# Mutating a minibinder against phosphoglycerate mutase

The target is 2,3-diphosphoglycerate-dependent phosphoglycerate mutase from Pseudomonadota.

Target sequence: MSPSRPLVFVRHGATHANIAELRCGGDLDVPLIELGRRQAIATAQRIRDLRLPIGLIFTSSLQRAHETATIISDELRGVEVAVEPALAERYLGTWNMRPINETQAAFEAGETPLGGESNAAFIERVGRGLEKIVPRLEEQPLLVASKGVARAIRELLGLEWRQILSNGEIARFDLAPFASRRPDRVRT

Starting minibinder: SIDYEEIVRTLVEVFVDFGRDFEELKAAVRRVVKNLGKRRSPREREELYEELLELLEKYWEEYMRRRR

Modelled complex:
Amino acid sequence: MSPSRPLVFVRHGATHANIAELRCGGDLDVPLIELGRRQAIATAQRIRDLRLPIGLIFTSSLQRAHETATIISDELRGVEVAVEPALAERYLGTWNMRPINETQAAFEAGETPLGGESNAAFIERVGRGLEKIVPRLEEQPLLVASKGVARAIRELLGLEWRQILSNGEIARFDLAPFASRRPDRVRT
Amino acid sequence: SIDYEEIVRTLVEVFVDFGRDFEELKAAVRRVVKNLGKRRSPREREELYEELLELLEKYWEEYMRRRR
Repeated sequence: MSPSRPLVFVRHGATHANIAELRCGGDLDVPLIELGRRQAIATAQRIRDLRLPIGLIFTSSLQRAHETATIISDELRGVEVAVEPALAERYLGTWNMRPINETQAAFEAGETPLGGESNAAFIERVGRGLEKIVPRLEEQPLLVASKGVARAIRELLGLEWRQILSNGEIARFDLAPFASRRPDRVRT
Repeated sequence: SIDYEEIVRTLVEVFVDFGRDFEELKAAVRRVVKNLGKRRSPREREELYEELLELLEKYWEEYMRRRR
């Protein structure tokens, strides 16, 4: 098998919800704070230092992800930014703005928040978003999105998903198994 | 450097708009101090919390008035 071109993933910069340890779903469109904008600049510097030849940036439609992506694009001399709405964070309904620790047991038990998405529906939606990225893997894409999206990608790939990315952190995903187009294998 | 005033102002607005009470807001600011004050001593973190509490009370009163 030829070396794959991994999807490079960045978790968006910090928001007030992140710093206050509050749930913030895709149904709550909050902005970056200044720290989050500085994290995006630092992440772009790390991309340059690692010599990652990013030719395209995908982002969710959420302003926290889109602004992070725009900052990185500017730092990389205007790399194209494409919005993929299917890659927004899980809708969290009544969990929104509640402390993460208060909702953690329900989250781990696989509960669906009232007014939000089930985990299964969220994972399936992320899979549809990845189908838009796969045809463009040769352009060496970066995806800027939320931590739940990274977890969904790991679940779709059959990987351990409990690790949490920090704001601005870079991860890499080998989409080769997903790119072979096995829809019945990307759902549980 | 960290703009704590930006963070506090945003938290006040969101908590008021979501109908959360002031005690919940104070707890959220404690987590902010914990997360962004890790290089500070426990005494310095408490001093920061006290400073932020004054901003919280000011912005809470101002924003609650504007909602009428």

Every structure and outcome below comes from a computational prediction, and none has been measured at the bench.

## S1Y/V14Y/E24D

Binder S1 makes a backbone hydrogen bond to target R38, V14 in helix 1 rests against target H16 and M97, and E24 in helix 2 has no lasting contact. The variant outperforms the start in silico and becomes the working design.

Y14 reaches target H16, L28 and V30, while Y1 only grazes R38 and D24 stays off the interface. Binder F18 picks up target N96, binder R20 gains a salt bridge to target E102, and binder L11 loses target A20. The large ring at 14 plausibly covers more nonpolar surface, but no single mutation can take the credit.

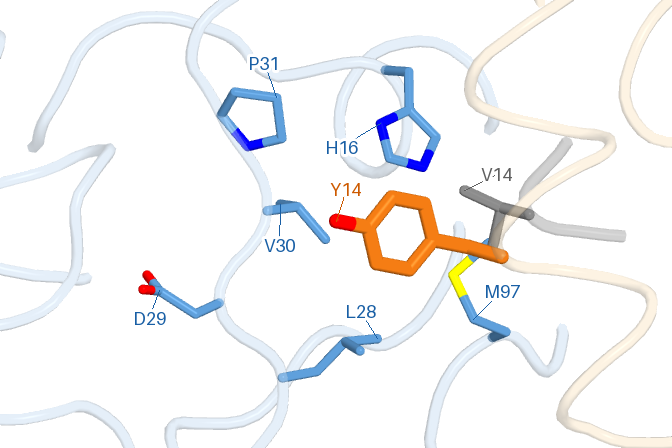
V14Y, with the old side chain in gray, the new one in orange, and target residues including H16, L28, V30 and M97 in blue. Throughout, dashed lines are the polar contacts of just the one model drawn; the text follows the consensus of the predictions, so the two can differ.

## E6W

Binder E6, in helix 1, lies against target I33, hydrogen bonds to the E34 backbone and forms a salt bridge with R37. With tryptophan here, the variant underperforms the working design by a wide margin in silico.

The binder adopts a different pose, with W6 against target H16, A17, V30 and M97. Removing the carboxylate probably releases a polar anchor that positions the helix.

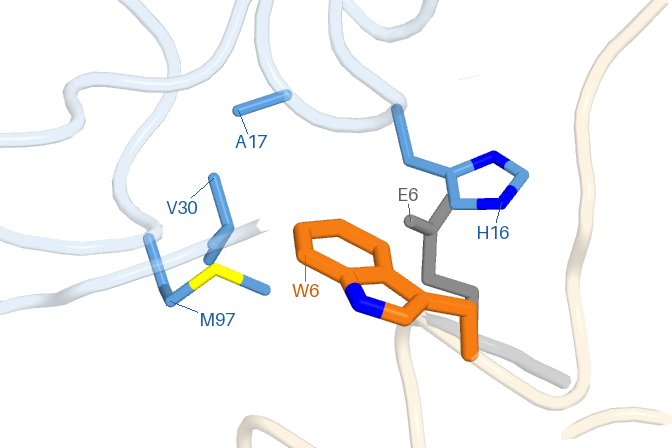
E6W near target H16, A17, V30 and M97, with the old binder laid onto the new pose.

## F15K

Farther along helix 1, binder F15 contacts target L22. The lysine variant underperforms in silico.

K15 only brushes target L22 and M97, and binder R20 loses its packing against target R98. A flexible, charged side chain is likely a poor substitute for a ring on this greasy patch.

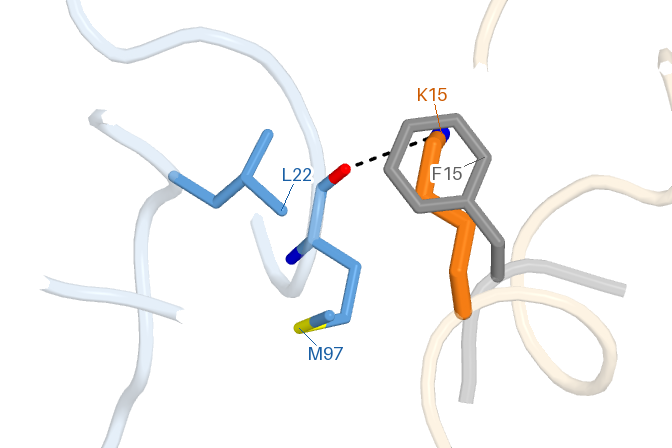
F15K beside target L22 and M97.

## T10Q

Binder T10, in helix 1, sits against target H16. In silico, glutamine outperforms threonine, so T10Q joins the working design.

Q10 keeps the packing and adds a hydrogen bond to H16. Its greater length probably brings the amide within reach of the imidazole.

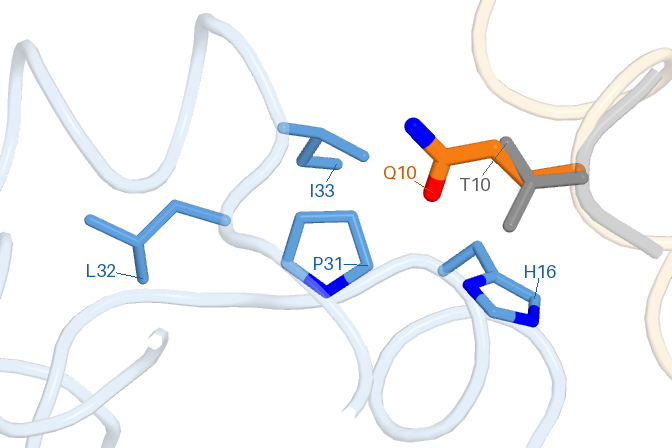
T10Q with target H16, P31, L32 and I33.

## R20F/V32I/R40L

Binder R20, in the loop after helix 1, leans on target R98 despite their shared positive charge. V32 in helix 2 contacts target I19 and A20, and binder loop residue R40 has no regular partner. This combination heavily underperforms the working design in silico.

F20 settles against target L22 and M97, I32 keeps valine's partners, and L40 remains off the interface. Removing the like-charge pairing might look helpful, but this variant alone cannot separate the effects of its mutations.

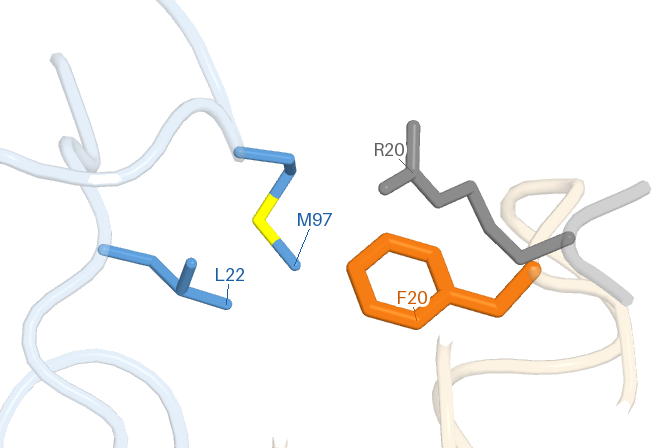
R20F near target L22 and M97, with the old binder overlaid on the new pose.

## V32I

Here the only change is at binder V32, the helix 2 residue facing target I19 and A20. The mutation underperforms in silico.

I32 touches the same residues, so the contacts do not explain the drop. There may be little room for an extra methyl group.

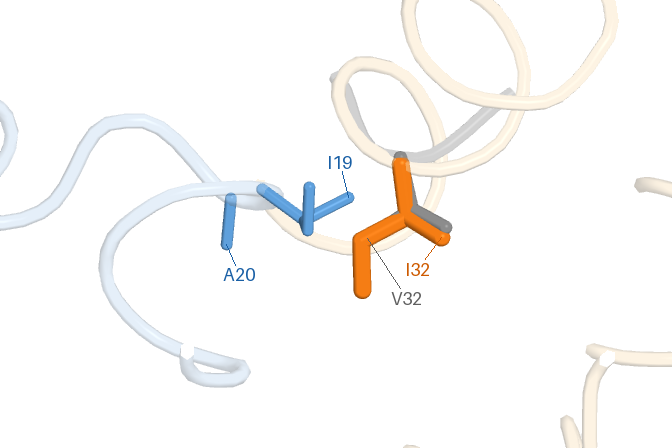
V32I opposite target I19 and A20.

## E6K

This mutation reverses the charge of binder E6, which engages target I33, E34 and R37. It underperforms sharply in silico.

K6 loses those interactions and puts a positive charge near R37. Repulsion may contribute, but since neutral tryptophan also does poorly, the common cause is more likely the missing carboxylate.

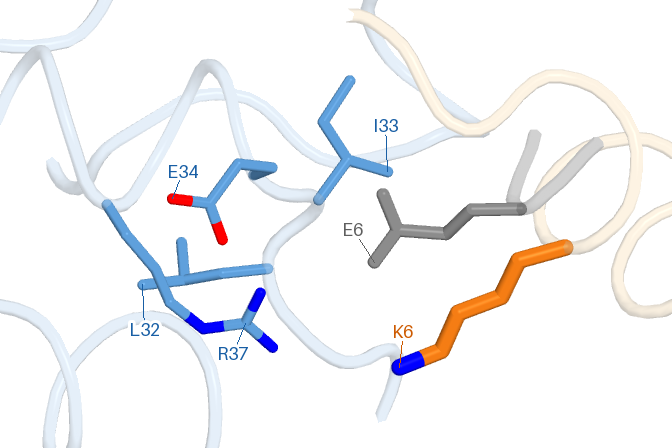
E6K with target L32, I33, E34 and R37.

## E13Y

Binder E13 is in helix 1 but makes no consistent contact with the target. The variant comes out about level with the working design in silico and is not carried forward.

Y13 finds no partner either, which suggests that an added ring offers little when it cannot reach the target.

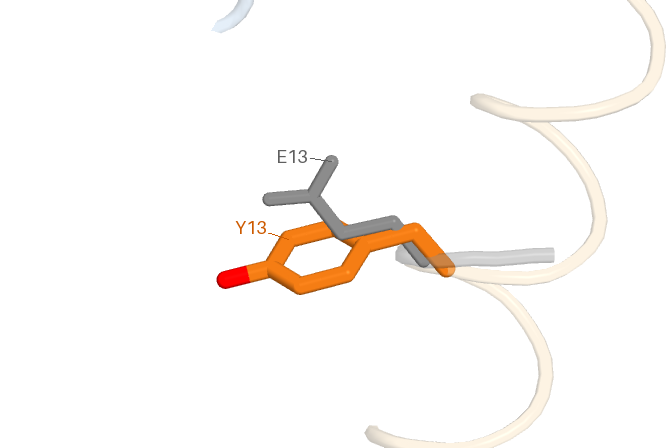
E13Y, with no target residue close enough to be drawn.

## Y1S/R20F/V32I

In the working design, binder Y1 makes a backbone hydrogen bond to target R38, R20 lies along target R98, and V32 meets target I19 and A20. In silico, the variant underperforms by a large margin.

S1 keeps the backbone bond, F20 contacts target M97 and R98, and I32 retains its neighbors. Binder N35 gains packing against target E21, while binder Y14 loses a contact with M97. V32I is unfavorable alone and probably accounts for part of the loss.

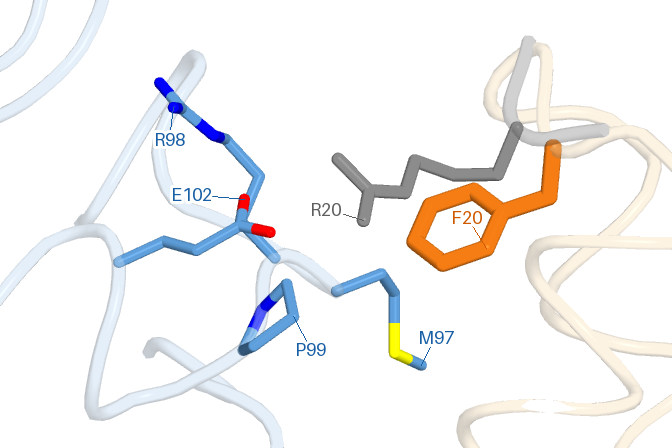
R20F from this combination, with target M97, R98, P99 and E102.

## Y1S/R20F/E62I

The same swaps at binder Y1 and R20, which contact target R38 and R98 respectively, now accompany a mutation at E62, off the interface in helix 3. This variant underperforms the working design in silico.

S1 still bonds to R38, F20 touches only target M97, and I62 makes no stable contact. The loss is smaller than with Y1S/R20F/V32I, consistent with an added cost from isoleucine at 32.

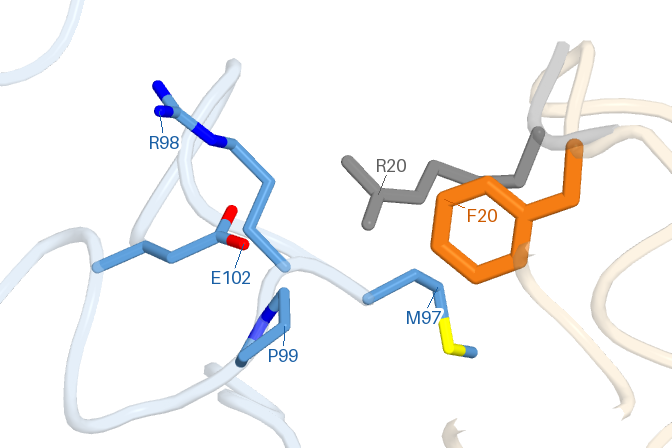
R20F in this variant, beside target M97, R98, P99 and E102.

## R20W

Tryptophan replaces binder R20, the loop residue resting on target R98. The result greatly underperforms the working design in silico.

W20 lies against target M97 and R98, and binder Y14 loses its hold on M97. The bulky indole may disturb the neighboring packing while giving up arginine's polar character.

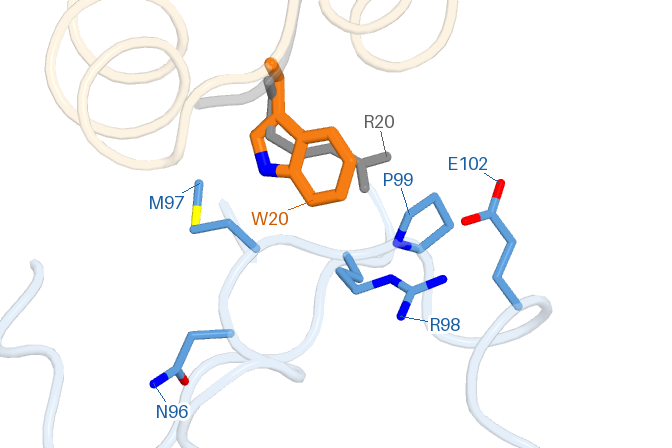
R20W among target N96, M97, R98, P99 and E102.

## Y1Q/Y14G/F15H

Binder Y1 has its backbone bond to target R38, Y14 spreads across target H16, L28, V30, P31 and M97, and F15 covers target L22 and M97. Together, the mutations underperform in silico.

Q1 and H15 keep their predecessors' partners, but G14 is left with a faint touch on M97. Losing the tyrosine ring is the likeliest cause, and glycine also tends to destabilize helices, though Y14G is not tested alone.

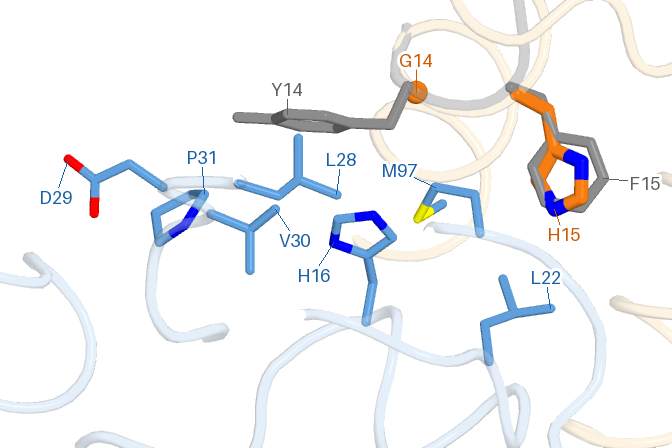
Y14G and F15H with target residues including H16, L22, L28, V30, P31 and M97.

## Q10D

Binder Q10 both rests on target H16 and hydrogen bonds to it. Aspartate underperforms glutamine in silico.

D10 still touches H16 but lacks the hydrogen bond, and binder L11 regaining target A20 does not compensate. Like threonine, aspartate may simply be too short to make the bond.

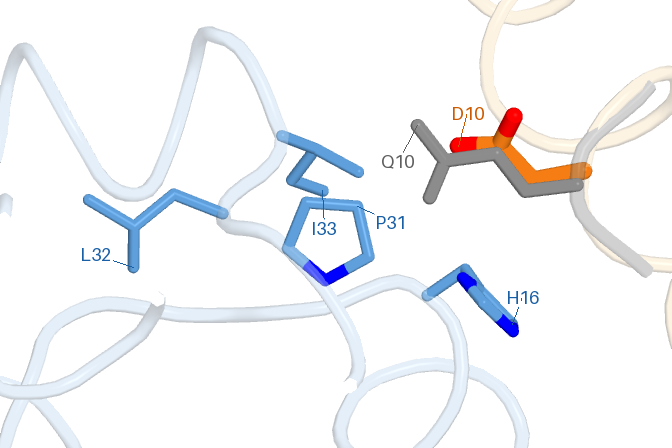
Q10D next to target H16, P31, L32 and I33.

## E6N/V32F/N35K

Binder E6 engages target I33, E34 and R37. In helix 2, V32 sits on target I19 and A20, and N35 hydrogen bonds to the I19 backbone and to target E21. The variant underperforms severely in silico.

The prediction cannot place the binder reliably, so there are no new contacts to interpret. Disrupting both helices' contacts at once is a plausible cause, but the mutations' shares are unknown.

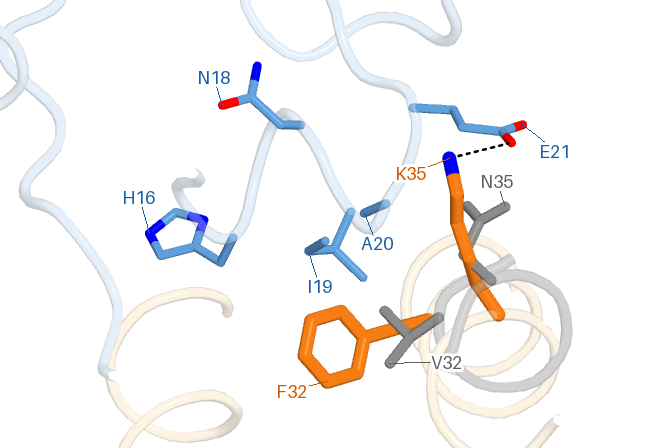
N35K and V32F with target H16, N18, I19, A20 and E21.

## R20L

Binder R20, next to target R98, becomes a smaller aliphatic residue. Leucine underperforms arginine in silico.

L20 contacts target M97, while binder Y14 loses M97 and binder F15 loses both M97 and target L22. The new hydrophobic contact seems to come at the expense of existing ones.

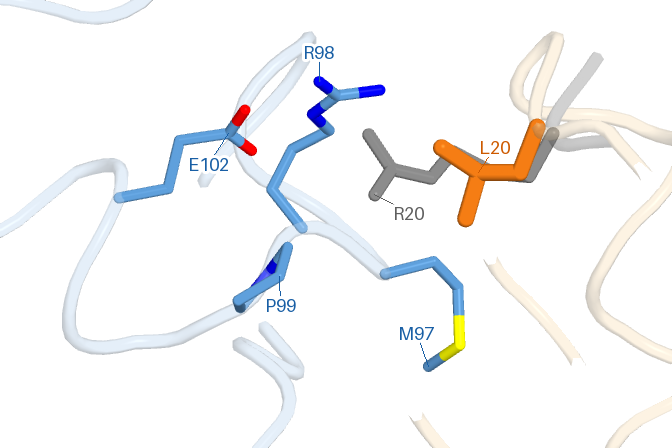
R20L near target M97, R98, P99 and E102.

## R20F

Phenylalanine replaces binder R20 beside target R98, with no accompanying mutation. It underperforms the working design in silico.

F20 touches target M97 and R98 with no losses elsewhere, so the contacts leave the drop unexplained. Arginine may better suit this polar edge near target E102, although that salt bridge does not persist in the working design. The separate costs of R20F and V32I fit the larger losses seen when they are combined.

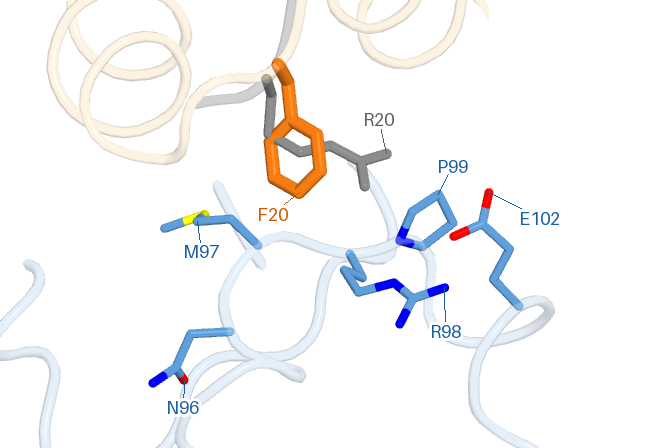
R20F alone, with target N96, M97, R98, P99 and E102.

## The best design and what the target wants

The best design is S1Y/T10Q/V14Y/E24D. It far outperforms the start in silico, and its interface is predicted with confidence.

Best sequence: YIDYEEIVRQLVEYFVDFGRDFEDLKAAVRRVVKNLGKRRSPREREELYEELLELLEKYWEEYMRRRR

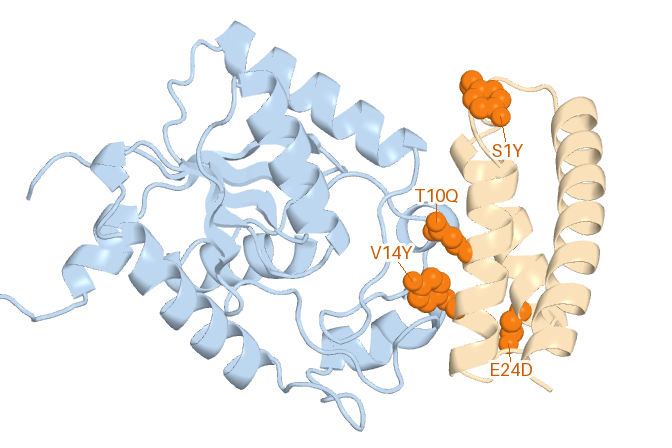
The whole complex, with the target in pale blue, the binder in pale orange, and the side chains changed from the start as orange spheres.

The predictions favor an aromatic face on binder helix 1, where Y14, F15 and F18 together cover target L22, L28, V30, P31 and M97. They also favor well-placed polar groups on that helix: glutamate at 6 for target R37 and the E34 backbone, and glutamine at 10 to reach target H16.

On helix 2, valine at 32 is preferred to isoleucine against target I19 and A20. Binder R31, K34 and N35 add polar contacts along target I19 to E21, though none is tested alone. At binder position 20, arginine is favored over every hydrophobic replacement tried, despite nearby target R98. Position 1 bonds through the backbone with several different side chains, and there is no clear evidence that changes off the interface help.

The predictions argue against removing the acid at 6, shortening 10, putting lysine at 15, making 20 hydrophobic or enlarging 32, and probably against stripping the ring from 14.